# Shaping a minibinder for 5-hydroxyisourate hydrolase

The target is 5-hydroxyisourate hydrolase from Pseudomonadota, an enzyme of uric acid breakdown. Its binding site consists of a strand near the C-terminus, together with neighbouring strands and loops.

Target sequence: MAKAWLRMCLGALLVLLSSQPCVADDNPLSVHVLNTTTGLPSANVSVTLDKKIDGHWQPLAQALTDAQGRVKQLYPAQQAMQSGVYRVTFQTGQWFEQRGEKTFFPEASVVFSVDGTVAHYHIPLLISPYGYSTYRGN

The starting minibinder has 83 residues: EEEEEELYIKYEKKSKDDIYLYLEFKSGDVEFFFNSGAPKKEEAFEVAKAELQRIINILKDDEDAKEALEALKKLLEKFAKIQ

None of these binders has been made or assayed, so all structures and binding effects are predictions.

At the start, strand 3 of the binder pairs with the target through backbone hydrogen bonds to Y130, Y132, T134 and R136. Binder strand 2 meets the target's aromatic loop residues F104 and F105. Helix 1 lies across target T36, G39, L126, S128 and Y135, and helix 2 also reaches Y135.

Each mutant is built on, and compared with, the current lead, meaning the best design so far. Its substitutions carry forward only if it becomes the new lead.

## Helix 1 and the paired strand

The first mutant combines R54S and L59Y in helix 1, and the modelled interface deteriorates. Binder R54 rests against target T36, which the shorter serine scarcely reaches. Tyrosine at 59 keeps the leucine's contact with target Y135 and adds a hydrogen bond to it. That bond may be outweighed by the lost reach at 54 or the extra bulk at 59.

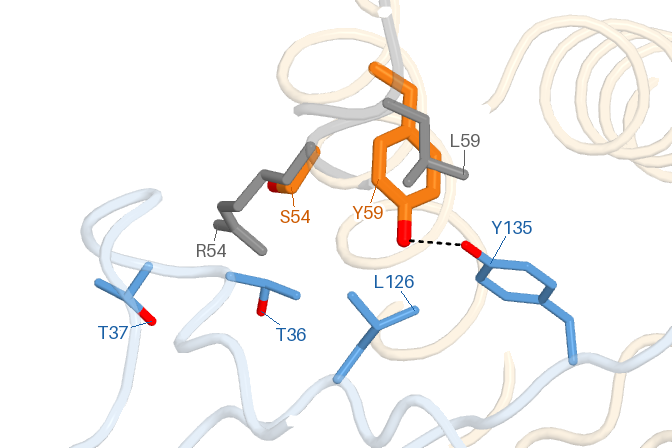
R54S and L59Y near target T36, L126 and Y135, with old side chains gray, new ones orange and target residues blue. Dashes in these pictures mark polar contacts in a single prediction; the discussion ignores those that don't recur across predictions.

With F32N and F33V in strand 3, the modelled interface deteriorates sharply. In the current lead, F32 lies against target S133 and Y135, while F33 meets target T134 and R136. The mutant cannot be placed reliably on the target, so its contacts are unknown. Removing both rings plausibly leaves the paired strand with too little support.

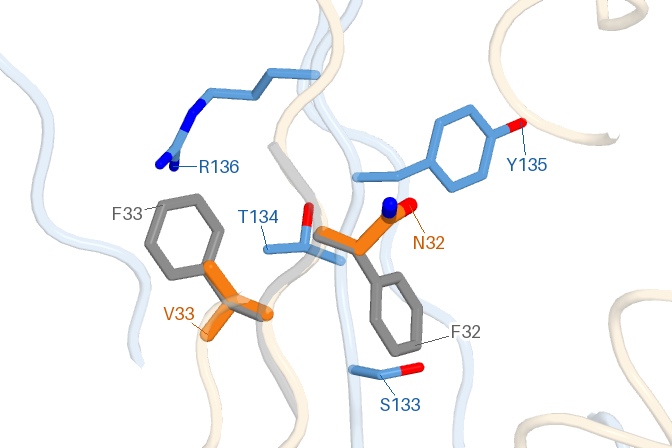
F32N and F33V beside target S133, T134, Y135 and R136.

Pairing F32N with D18M in strand 2 also brings a large deterioration. Binder D18 originally touches target F104, but again no dependable arrangement emerges for the mutant. F32N is the common factor, which suggests that a small amide is a poor replacement for the ring, although it is never tried alone.

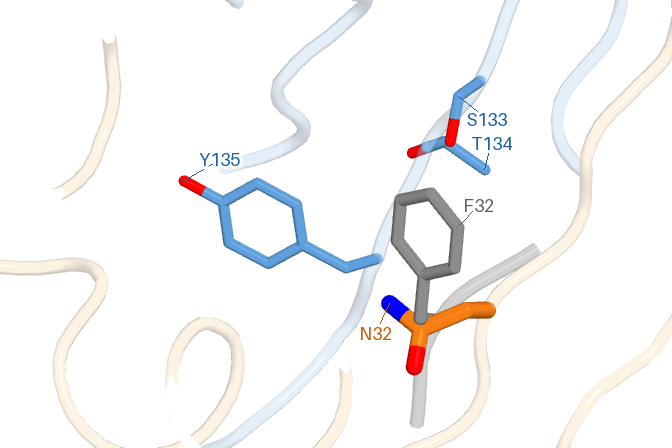
F32N next to target S133, T134 and Y135.

Next come D18A in strand 2 and I55V in helix 1, and the modelled interface improves. Alanine still touches target F104, valine still touches target L126, and binder F34 gains contact with target G131 and Y132. Removing a charge beside an aromatic ring may help, or smaller side chains may let the binder settle closer. Both substitutions carry forward in the new lead.

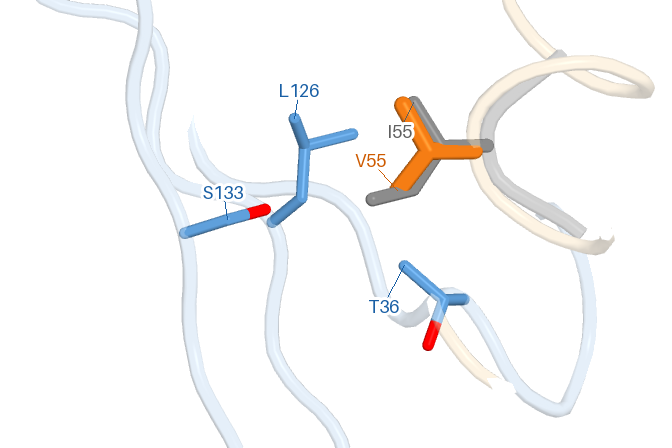
I55V among target T36, L126 and S133.

The modelled interface deteriorates when strand 3 takes F33N and N35Q. Both positions keep their backbone hydrogen bonds. Glutamine at 35 adds contact with target F105 and a further hydrogen bond to target Y132, but asparagine at 33 gives up the ring's packing against target T134. Binder E51 also loses its packing against target T36. These mixed changes do not single out a cause.

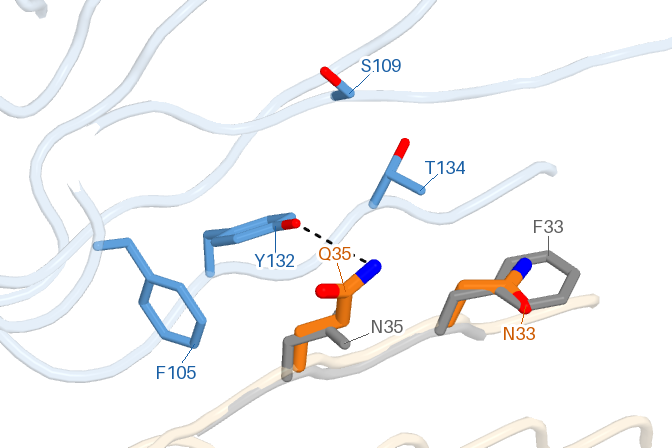
F33N and N35Q with target F105, Y132 and T134.

F32S in strand 3, together with L59I in helix 1, makes the modelled interface deteriorate. Isoleucine touches target Y135 as leucine does. Serine at 32 also reaches Y135 but loses target S133, and binder F34 loses target G131 and Y132. The missing ring looks the likelier cause, since serine offers much less surface for packing.

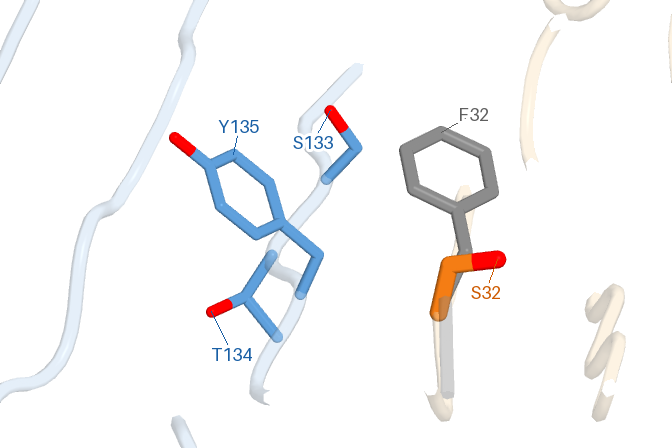
F32S alongside target S133, T134 and Y135.

When helix 1 carries R54H and L59Y, the modelled interface deteriorates severely. Flexible arginine beside target T36 and leucine beside target Y135 both give way to rigid rings, and the binder no longer finds a convincing position. Crowding under the helix is possible, though there are no trustworthy new contacts to confirm it.

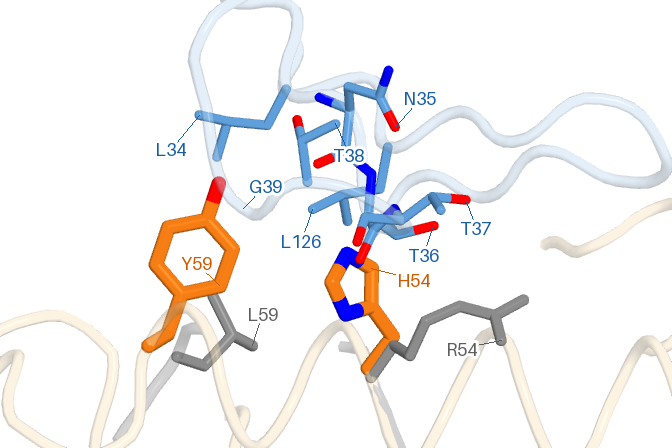
R54H and L59Y, laid onto the earlier design's pose, near target L34, T36, G39 and L126.

Threonine enters strand 3 and helix 1 through F33T and I58T, and the modelled interface improves. Position 33 loses its packing against target T134 but keeps the backbone hydrogen bond, and threonine's branched side chain generally suits a strand. Position 58 shifts from target T36 and G39 to the leucines L34 and L126, a plausible home for threonine's methyl group.

Elsewhere, binder L59 gains target L126, binder P39 meets target F104, and binder Y20 forms a hydrogen bond to the F104 backbone. Binder F34 and V47 give up some packing. Neither substitution can take the credit alone, and both join D18A and I55V in the current lead.

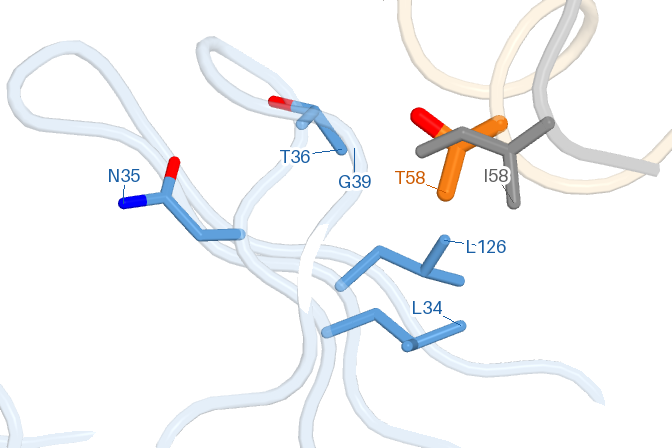
I58T among target L34, T36, G39 and L126.

## The middle of strand 3

F34N in strand 3 and D62E in a loop cause a large deterioration of the modelled interface. In the current lead, F34 sits against target S133, whereas D62 has no consistent partner on the target. The mutant's placement is too uncertain to read. Replacing an interface ring with a polar group is a likelier explanation than lengthening the loop's acid.

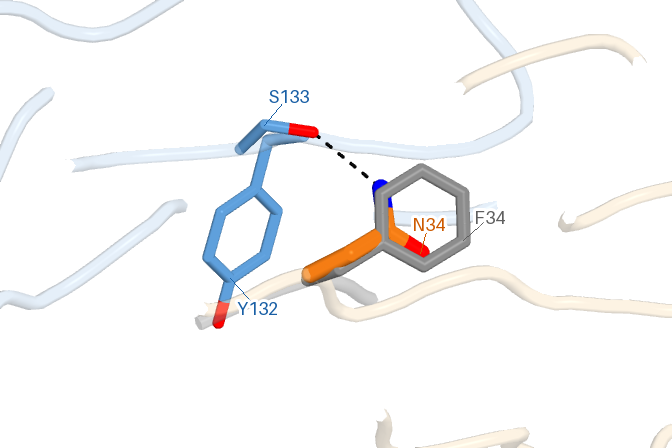
F34N beside target Y132 and S133.

For F32Q in strand 3 with R54T in helix 1, the modelled interface deteriorates markedly. Glutamine keeps target Y135 but loses S133, and threonine keeps target T36 but loses T37. Binder T58 also parts from target L126. Both replacements seem to cover less of the site, and a new contact between binder V47 and target Y130 does not compensate.

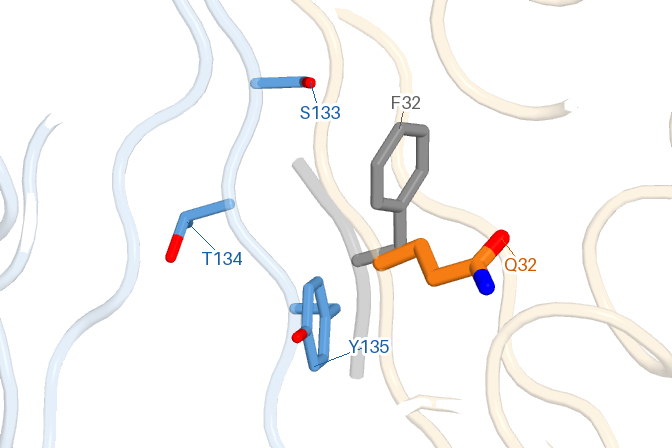
F32Q near target S133, T134 and Y135.

## Strand 2, the ends of strand 3 and the nearby helix

Y20L in strand 2 and L59I in helix 1 leave the modelled interface essentially unchanged. Leucine at 20 retains target F105 but loses the tyrosine's packing and hydrogen bond with target F104. Isoleucine at 59 preserves contact with target L126 and Y135, and binder A65 now reaches Y135 too. Both replacements appear tolerated, but the current lead stays.

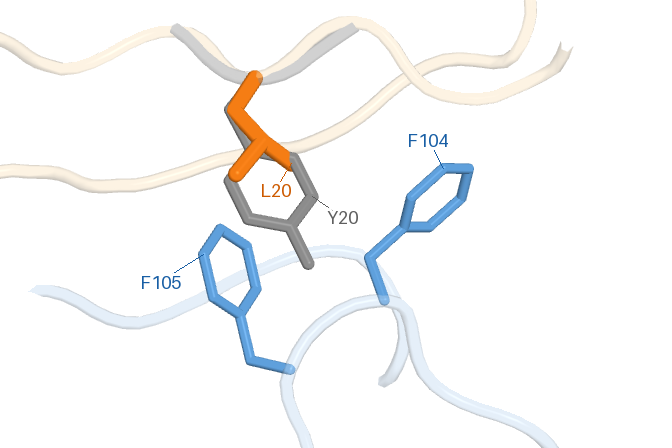
Y20L beside target F104 and F105.

The modelled interface holds roughly steady with S36G and A38G at the end of strand 3. Position 36 only grazes target F105, Y130 and G131 before and after, while position 38 loses a faint contact with target F104. These side chains seem to contribute little. Binder G37 and Y20 lose their hydrogen bonds to the target backbone, with no evident net cost.

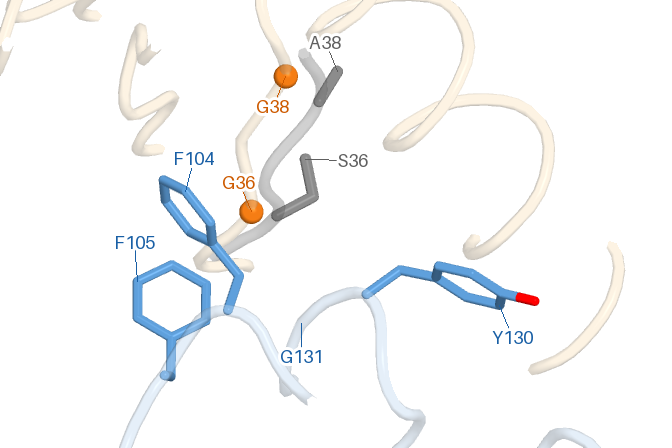
S36G and A38G near target F104, F105, Y130 and G131.

D17V in a loop and E31D in strand 3 make no appreciable difference to the modelled interface. Binder D17 merely brushes target F104, and valine has no lasting contact there. Aspartate at 31 keeps the backbone hydrogen bond to target R136, as expected for an interaction that does not depend on side-chain length.

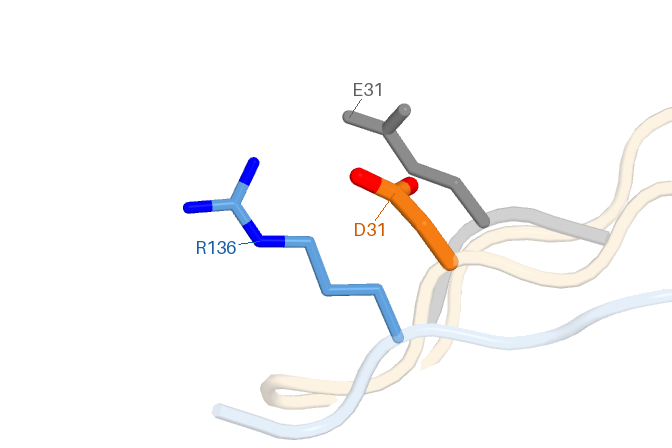
E31D next to target R136.

Combining Y20L with E51K in helix 1 makes the modelled interface deteriorate sharply. Leucine again keeps only target F105, and binder P39 loses target F104. Lysine abandons the glutamate's hydrogen bond to target S128, instead lying against target Y130 and bonding to its backbone. Since Y20L is tolerated in the earlier pairing, suspicion falls on E51K: lysine cannot accept a hydrogen bond from a serine hydroxyl as glutamate can.

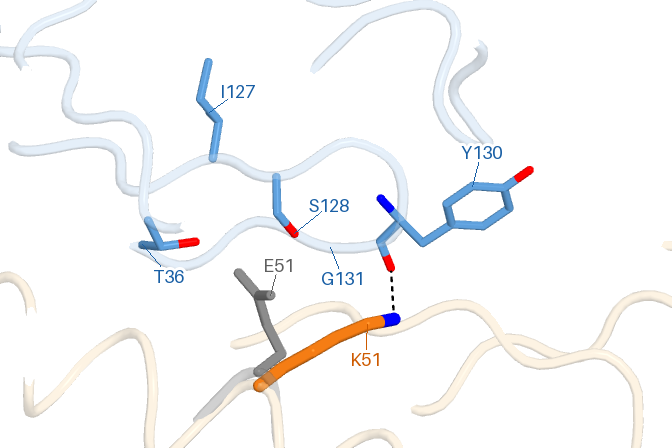
E51K among target T36, S128 and Y130.

With Y20H in strand 2 and T33S in strand 3, the modelled interface stays about level. Histidine touches target F105, but the contacts of binder positions 20 and 39 with target F104 disappear. Serine maintains the backbone hydrogen bond to target T134, supporting the idea that position 33 contributes mainly through its backbone.

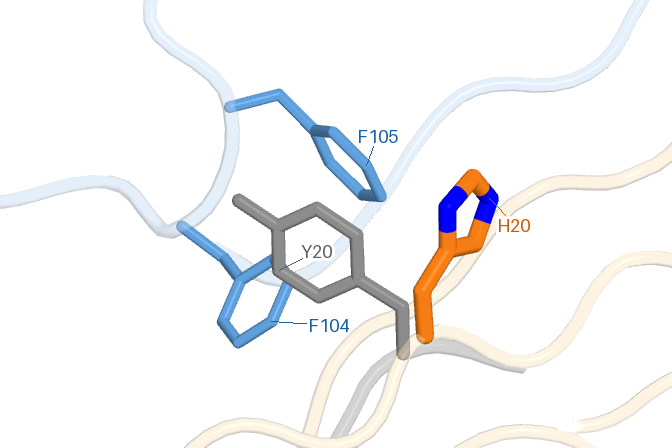
Y20H alongside target F104 and F105.

## Around target L126, S128 and Y135

A38V in strand 3 and L59F in helix 1 produce a steep deterioration in the modelled interface. Valine loses the alanine's marginal contact with target F104. Phenylalanine keeps target L126 and Y135 and adds L34, yet binder E51 loses its bond to target S128, and binder Y20 and P39 lose interactions with F104. Added bulk at either position may push the binder out of its earlier fit.

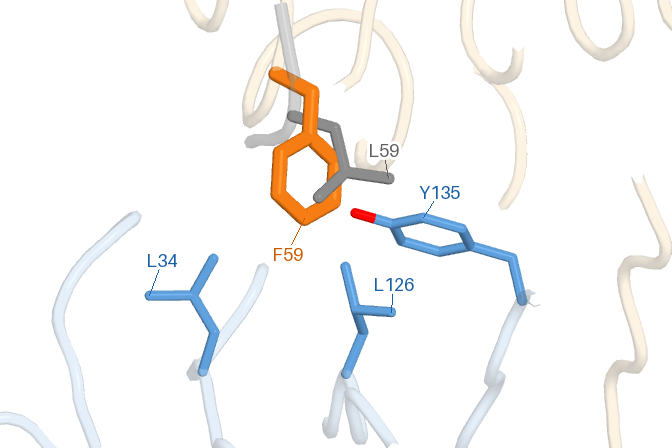
L59F among target L34, L126 and Y135.

The modelled interface deteriorates greatly with F32L and A38Q in strand 3. Leucine retains target Y135 but not S133, while position 38 trades a slight touch on target F104 for one on Y130. Binder Y20 and P39 again lose interactions with F104. Hydrophobicity alone may therefore be insufficient at 32, although the larger residue at 38 could share the blame.

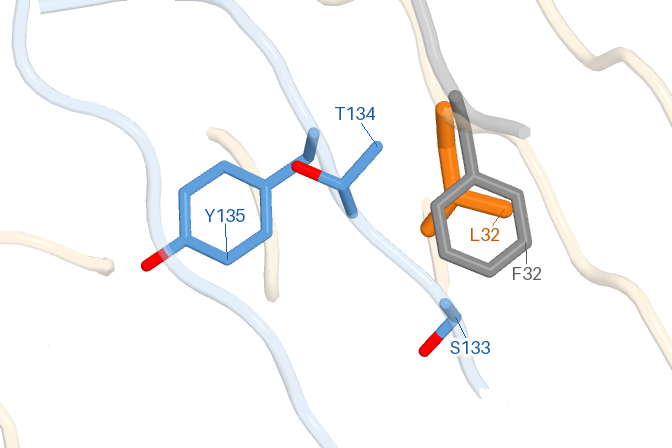
F32L beside target S133, T134 and Y135.

A18L in strand 2 accompanies E51Q in helix 1, and the modelled interface deteriorates severely. Leucine still touches target F104, but binder Y20, N35 and P39 each lose an interaction with that loop. Glutamine at 51 bonds to the backbone of target L126 in place of S128. The acid may be needed to hold that serine, though crowding at 18 is also plausible.

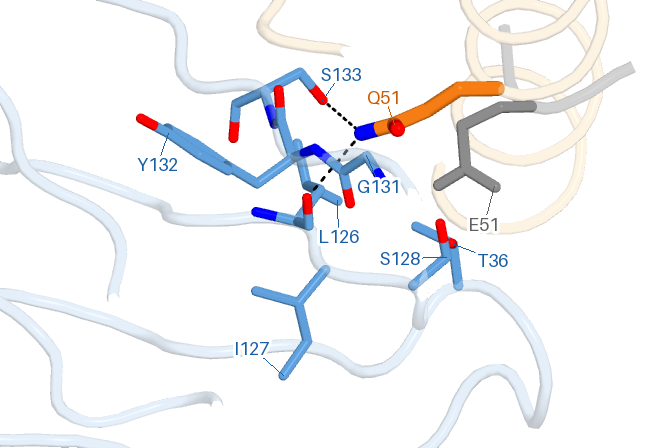
E51Q near target T36, L126, S128 and S133.

## The whole interface

The best design overall carries D18A, F33T, I55V and I58T. Its modelled interface is greatly improved over the start and is predicted with confidence.

Final sequence: EEEEEELYIKYEKKSKDAIYLYLEFKSGDVEFTFNSGAPKKEEAFEVAKAELQRVINTLKDDEDAKEALEALKKLLEKFAKIQ

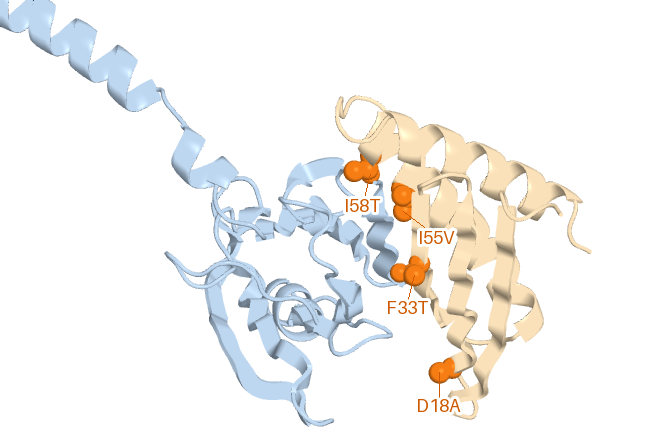
The final complex, with the target pale blue, the binder pale orange and side chains that differ from the start as orange spheres.

The predictions favor a binder strand whose positions 31, 33, 35 and 37 pair with the backbone of target R136, T134, Y132 and Y130. They favor phenylalanine at 32, spanning target S133 and Y135, and probably at 34 as well. Position 33 accepts threonine or serine, position 31 accepts either acid, and position 35 remains asparagine.

In helix 1, the preferred pattern is glutamate at 51 for target S128, long arginine at 54 over target T36 and T37, and compact valine and threonine at 55 and 58 against target L126. Leucine or isoleucine suits 59. Facing target F104 and F105, alanine serves at binder position 18, while position 20 accepts tyrosine, leucine or histidine.

Because the substitutions come in pairs, these individual preferences are inferences. With that caution, the predictions favor avoiding loss of the rings at 32 and 34, replacement of the acid at 51, aromatic side chains at 59, and added bulk at 18 or 38.